Substitutions in a nanobody against a HicA family toxin

The target was a type II toxin-antitoxin HicA family toxin from Microbacterium aurum, and the binder was a nanobody (VHH). All structures and effects described here came from computer modelling, and none was confirmed by experiment.

Target sequence: MSPLPAQTTRKELIARLRAMGFDGPFAGTGKHPEFMQRGAQTVRLPNKHSQKSDIGRTLLANILRNAGITTIEWEQAG

Starting nanobody: QVQLQESGGGLVQPGGSLRLSCAASGSTSGIRAMGWYRQPPGKQREWVATITSAGGTWYADSVKGRFAISRDNAKNTVYLQMNDLKPEDTAVYYCNAFINGDRSWGQGTQVTVSS

Folding the sequences together gives this model.
Amino acid sequence: MSPLPAQTTRKELIARLRAMGFDGPFAGTGKHPEFMQRGAQTVRLPNKHSQKSDIGRTLLANILRNAGITTIEWEQAG
Amino acid sequence: QVQLQESGGGLVQPGGSLRLSCAASGSTSGIRAMGWYRQPPGKQREWVATITSAGGTWYADSVKGRFAISRDNAKNTVYLQMNDLKPEDTAVYYCNAFINGDRSWGQGTQVTVSS
Repeated sequence: MSPLPAQTTRKELIARLRAMGFDGPFAGTGKHPEFMQRGAQTVRLPNKHSQKSDIGRTLLANILRNAGITTIEWEQAG
Repeated sequence: QVQLQESGGGLVQPGGSLRLSCAASGSTSGIRAMGWYRQPPGKQREWVATITSAGGTWYADSVKGRFAISRDNAKNTVYLQMNDLKPEDTAVYYCNAFINGDRSWGQGTQVTVSS
């Protein structure tokens, strides 16, 4: 069984990041997207005008990996 | 509305322990997570620990290995066991709950770690 869903929403991503202790979302500078922050760790958020289901498995995996968040942590934040 | 009531704060010597409690009442269905923040004297409020309805726990680096968050679902109560307390842990500790994308906050309980 895969620990990551086939897709999730931007709202769900933000909610789980907040449960893990991230603050935000904060506005980006200029053309950069919104981000969330926990100490030195930063997560860039997908554009809120992206497609209907918003975040596919590959994009979610990349976001979590870049933030140093495990799939186990993702599941337990839900 | 969710109401949060903290208790268990007090004065303790360095190396000592305290257990904070936070009881949630009111419209508690839909709470996704509960947690603790603290505000040290003259500093901004900072995150301490979170526990989710799925049972996941997270801790700020400054408290890992010393603090433990736990939950009693039957009582809608979250605990923060604080061991090996240090003077820098002195702060007002606030409980919060994440519900429907919003946060509800308690009024805080003072923890003072001093000789």

Residues are numbered sequentially along each chain, not by an antibody scheme. The starting design lay across the target's helix containing E12 to M20 and its C-terminal stretch. In CDR1, R32 formed a salt bridge with target E12, close to the like-charged R16. In CDR2, T50 met target A19, while T52, A54 and W58 gathered around target Q76. Framework W47 rested against target M20, G21 and R38, and F98 in CDR3 against target R18.

Every substitution below was in the nanobody. Each design was compared with the parent sequence, the best design up to that point.

Design 1. G101Q replaced a CDR3 glycine that only grazed target R18. Against the target, this form was predicted to perform better than the parent sequence, and it was kept. The glutamine reached target K11, although W47 lost target R38. The added side chain probably extended the interface.

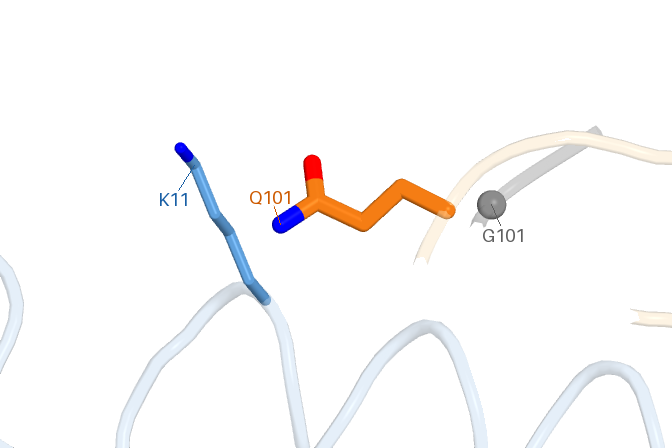
G101Q beside target K11, with the old residue in gray, the new one in orange and the target in blue. Throughout, dashed lines are the polar contacts of just the one model drawn; some don't hold up in repeat predictions, and the text doesn't count them.

Design 2. F98A removed the CDR3 ring that lay against target R18. The prediction was a worse binder. Alanine made no lasting contact, so in this sequence the ring's packing apparently went unreplaced.

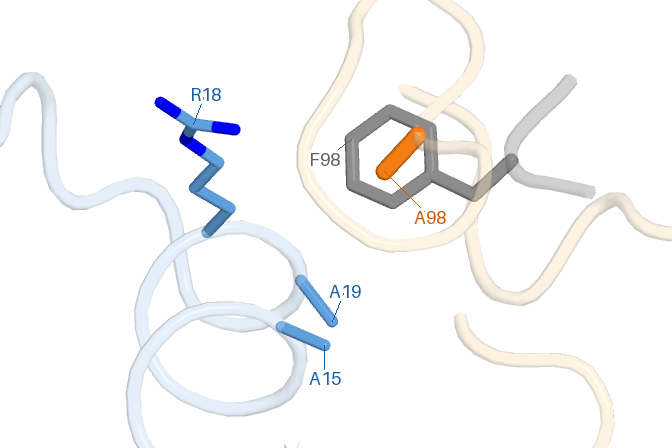
F98A with target A15, R18 and A19.

Design 3. A54K lengthened a CDR2 residue that touched target Q76. Computationally, this design bound more favorably than the parent sequence, and K54 was carried forward. Lysine kept Q76 and also reached target G78. Its positive charge may have suited the nearby target E75 and the chain's end, though no salt bridge appeared.

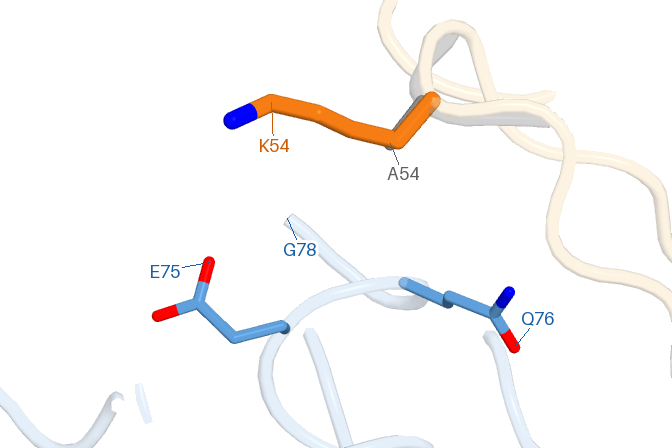
A54K with target E75, Q76 and G78.

Design 4. R32K altered the CDR1 partner in the salt bridge to target E12. Compared with the parent sequence, it was predicted to reduce affinity sharply. Lysine held no target residue steadily, and nanobody R103 no longer lay near target R18. The bridge probably needed arginine's reach and forked guanidinium group as well as its charge.

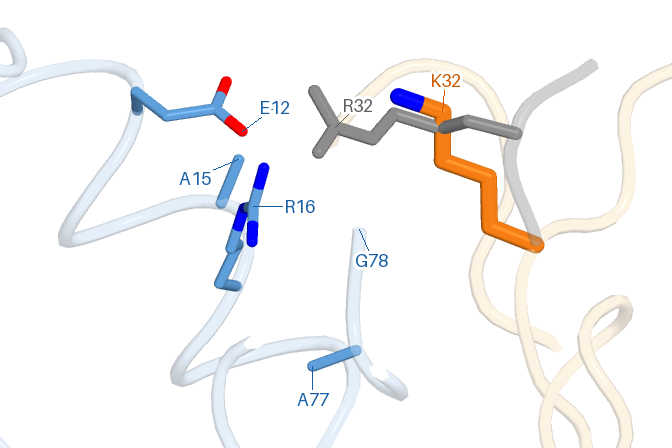
R32K with target E12, A15, R16, A77 and G78.

Design 5. K54D reversed the charge of the residue lying against target Q76 and G78. This form was predicted to perform far worse than the parent sequence. The nanobody could not be placed reliably, so its contacts were unknown. Repulsion from the acidic end of the target was a plausible cause.

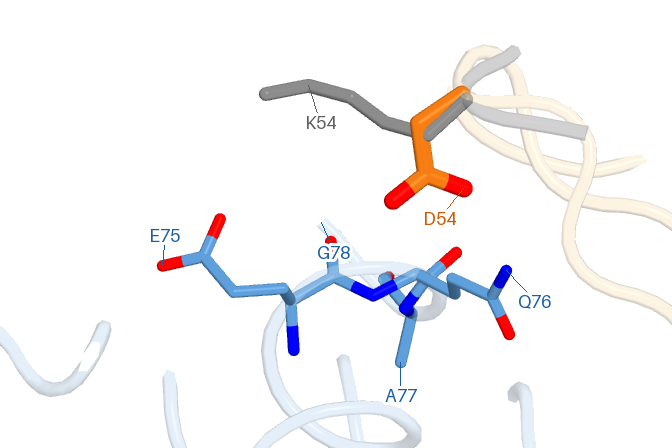
K54D, laid onto the earlier design's pose, with target E75, Q76, A77 and G78.

Design 6. K54N + G56Q changed the same lysine and a CDR2 glycine that brushed target Q76. The model indicated a much worse binder, again without a dependable binding position. Losing the lysine, crowding position 56, or both could have been responsible.

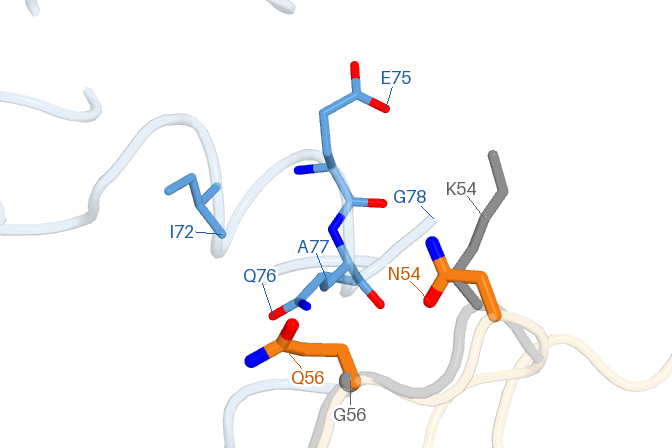
K54N + G56Q, laid onto the earlier design's pose, with target I72, E75, Q76, A77 and G78.

Design 7. T50S + D102G changed a CDR2 threonine that touched target A19 and hydrogen-bonded to its backbone, along with a CDR3 aspartate that had no regular partner. Computationally, the pair bound more favorably than the parent sequence, and both were kept. Serine preserved the hydrogen bond without the packing, and glycine gained no stable contact. The contacts did not explain the gain, and neither substitution could be credited alone.

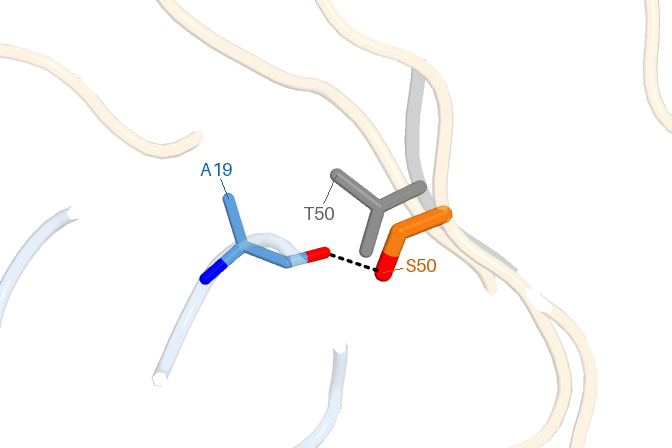
T50S beside target A19.

Design 8. G56L put a bulky side chain on the glycine at the edge of target Q76. It was predicted to reduce affinity greatly relative to the parent sequence. No reliable pose emerged. The CDR2 turn may have needed glycine's small size or backbone freedom, which would also fit design 6.

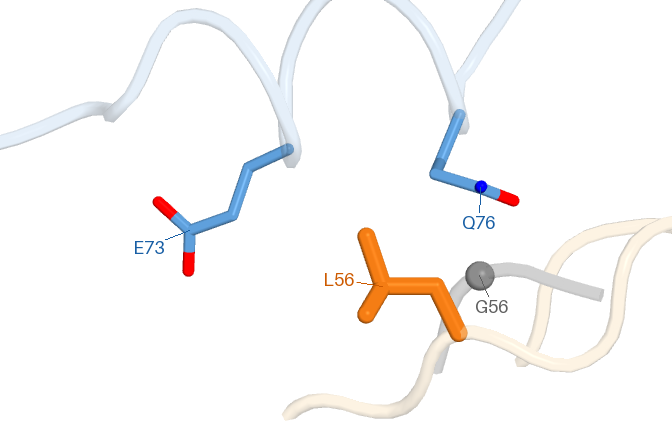
G56L with target E73 and Q76.

Design 9. F98A was made again, now in a parent sequence whose F98 had no persistent target contact. This form was predicted to perform better, and it became the parent sequence. A98 nestled against target R18, R32 gained target A15, and framework Y37 met and hydrogen-bonded to target D23. Meanwhile, W47 lost target M20, and S50 lost its bond to target A19. Removing an idle ring probably let the nanobody settle differently. The contrast with design 2 showed that a substitution's effect could depend on the surrounding sequence.

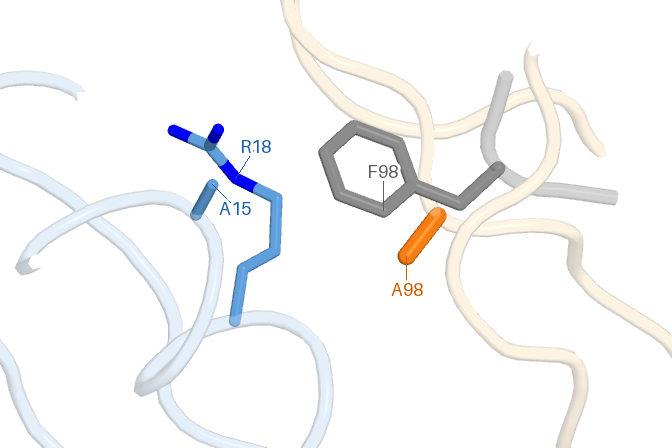
F98A with target A15 and R18.

Design 10. S53T added a methyl group to a CDR2 serine that did not engage the target. The prediction was essentially no change in binding, and the parent sequence stayed. Threonine only skimmed target G78, probably too lightly to matter.

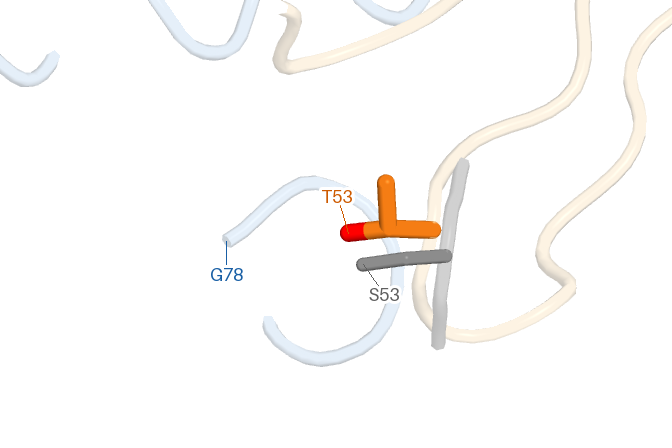
S53T beside target G78.

Design 11. R103P replaced a CDR3 arginine that by now lay along target R18, hydrogen-bonded to the backbones of R18 and F22, and formed a salt bridge with D23. Computationally, this design bound less favorably than the parent sequence. Proline made none of these interactions. The contacts of R32 with target A15 and A33 with target A19 also went, as did the Y37 hydrogen bond, while W47 and S50 regained what they had lost in design 9. R103 apparently helped hold the newer arrangement.

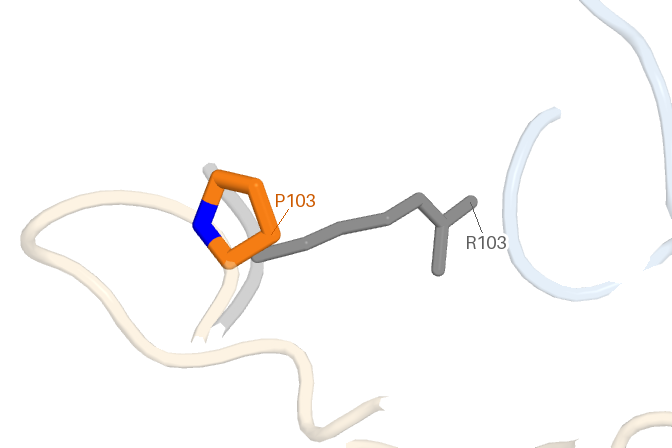
R103P, with the old binder laid onto the new pose and no target residue close enough to draw.

Design 12. N100A + R103Q changed that arginine and a CDR3 asparagine whose backbone hydrogen-bonded to target R18. The pair was predicted to reduce affinity relative to the parent sequence. A100 merely brushed target K11, Q103 found no partner, and the other contacts shifted as in design 11. The resemblance suggested a role for the lost arginine, but the two effects were not separated.

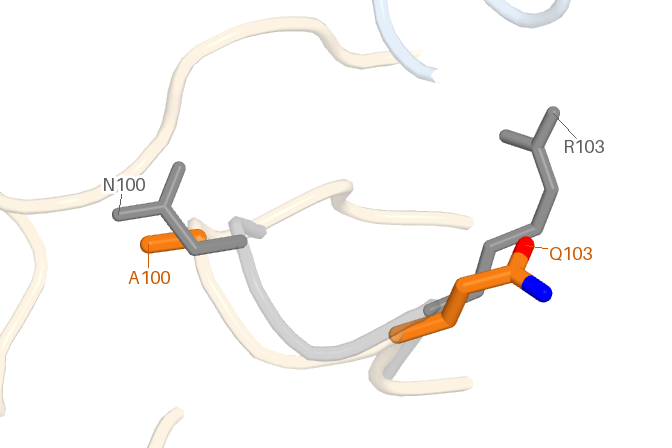
N100A + R103Q, with the old binder laid onto the new pose and no target residue close enough to draw.

Design 13. I99L exchanged a CDR3 residue in marginal contact with target R18 for its isomer. This form was predicted to perform on a par with the parent sequence and was not kept. Leucine stayed equally peripheral. The N100 backbone bond was lost and R103 came near the charge of target R18, evidently at little net cost.

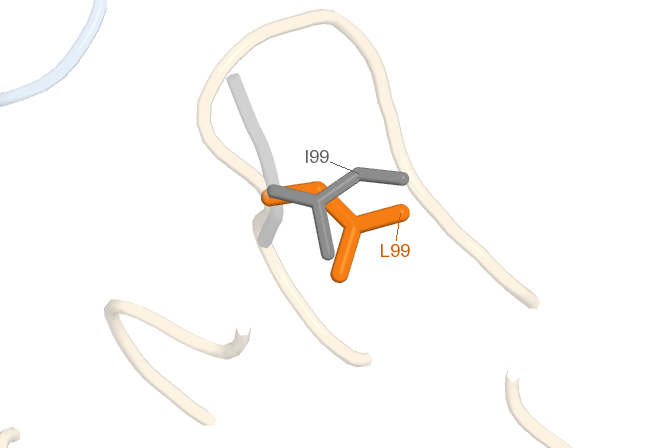
I99L, with no target residue close enough to draw.

Design 14. W58Y replaced the CDR2 tryptophan that covered target M20, E73, Q76 and A77 and hydrogen-bonded to E73. The model indicated a far worse binder. Tyrosine kept M20 and E73 and bonded to the backbones of E73 and A77, but no longer lay against Q76 and A77. Those bonds apparently could not replace the broad indole surface.

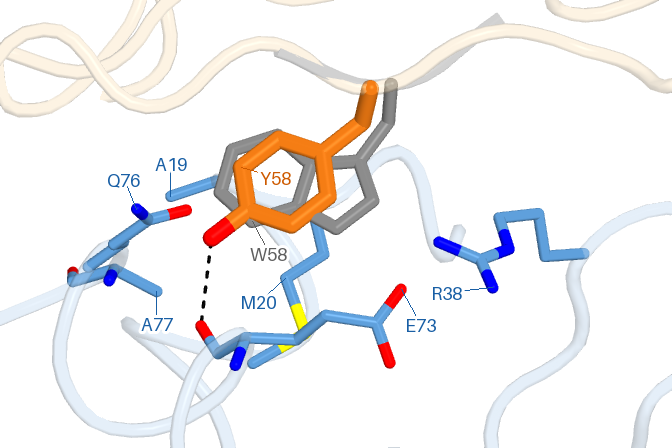
W58Y with target A19, M20, R38, E73, Q76 and A77.

Design 15. A33V enlarged a CDR1 residue resting against target A19. Computationally, it bound less favorably than the parent sequence. Valine still touched A19, but R32 lost target A15 and Y37 lost target D23, while W47 and S50 recovered their earlier contacts. The branched side chain may have nudged the nanobody out of position.

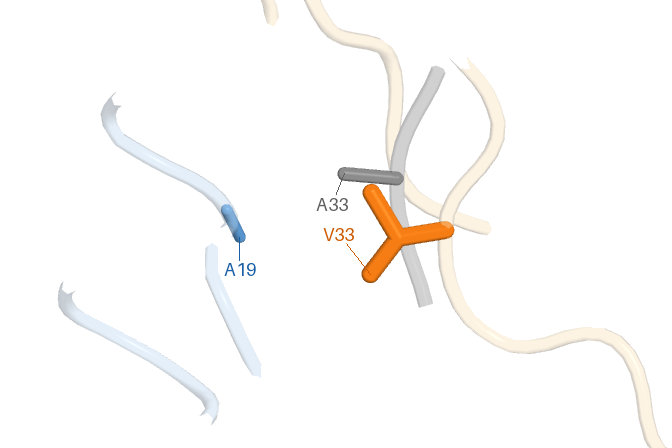
A33V beside target A19.

Design 16. G56L + W58D changed both the glycine bordering target Q76 and the tryptophan spanning target M20, E73, Q76 and A77. The pair was predicted to reduce affinity severely relative to the parent sequence, and the binding position was uncertain. Aspartate would be expected to repel E73, but G56L alone had caused a large loss, so the contribution of W58D was unknown.

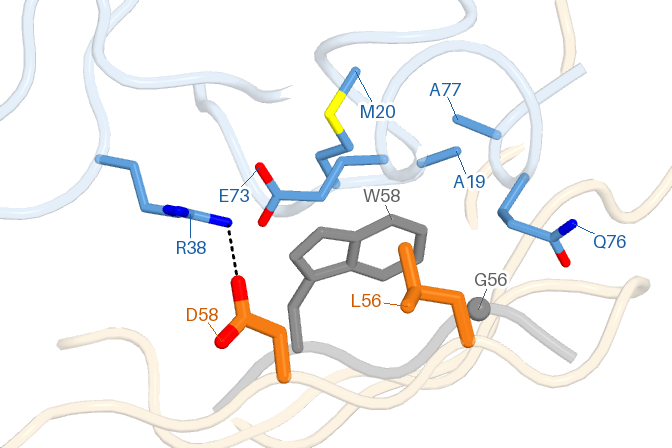
G56L + W58D with target A19, M20, R38, E73, Q76 and A77.

Design 17. W58L + G102W replaced the same tryptophan and a CDR3 glycine that now lightly touched target R18. This form was predicted to perform worse than the parent sequence. Leucine covered the old patch and target A19 but lacked the E73 hydrogen bond, while W102 found no lasting partner. Y37 lost target D23 and T52 lost its bond to target Q76, although R32 bonded to the target A77 backbone and the earlier W47 and S50 contacts returned. Either substitution could have caused this rearrangement.

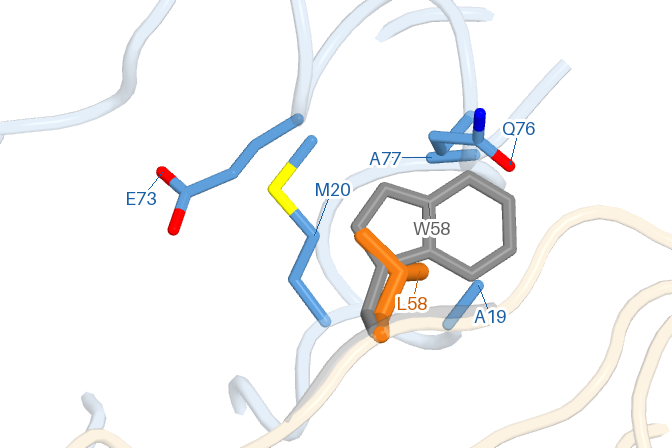
W58L, with the old binder laid onto the new pose, beside target A19, M20, E73, Q76 and A77.

Design 18. R103K conserved the charge of the arginine that engaged target R18, F22 and D23. The prediction was a far worse binder. Lysine kept the salt bridge, the F22 bond and the packing against R18, but not the bond to the R18 backbone. A98 and N100 also lost R18. Arginine's several hydrogen-bond donors probably helped seat CDR3, though the contacts did not explain why lysine cost more than proline.

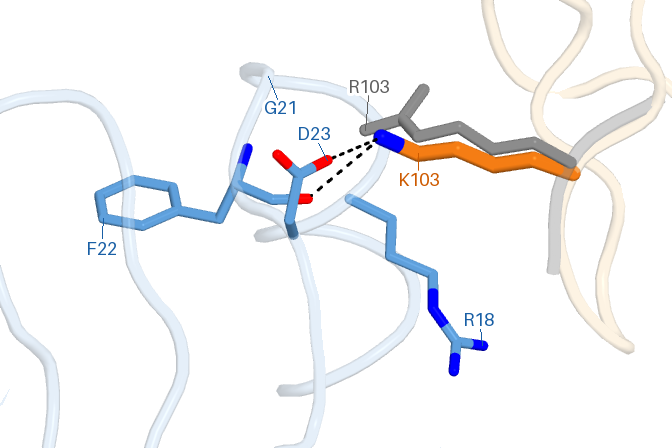
R103K with target R18, G21, F22 and D23.

The best design overall was design 9, carrying T50S + A54K + F98A + G101Q + D102G. It was predicted to bind far better than the starting nanobody, and its interface was modelled with confidence.

Final sequence: QVQLQESGGGLVQPGGSLRLSCAASGSTSGIRAMGWYRQPPGKQREWVASITSKGGTWYADSVKGRFAISRDNAKNTVYLQMNDLKPEDTAVYYCNAAINQGRSWGQGTQVTVSS

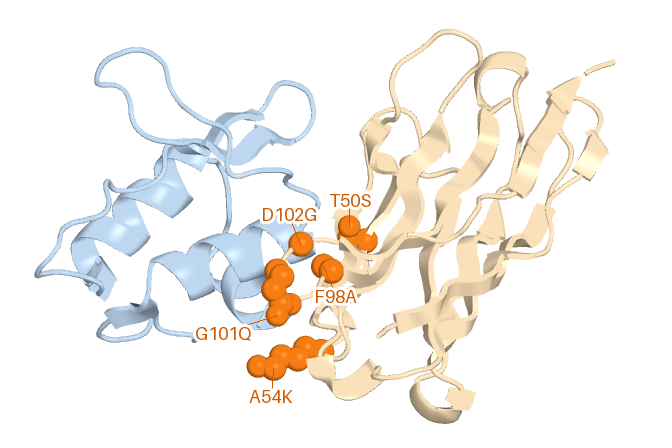
The final complex, with the target in pale blue, the nanobody in pale orange and the side chains that differ from the start as orange spheres.

For this target, the predictions favored arginine at nanobody position 32, facing target E12, and at 103, joining target R18, F22 and D23. They favored tryptophan at 58 over the patch of target M20, E73, Q76 and A77, and lysine at 54 beside target Q76 and G78. Small residues suited the close approaches: alanine at 33, glycine at 56, and alanine at 98 once the phenylalanine there had lost its contact. Y37, W47, T52 and the N100 backbone completed the modelled interface, while positions 53 and 99 tolerated conservative changes. The predictions argued against lysine in place of either arginine, an acid at 54, added bulk at 33 or 56, and a smaller side chain at 58.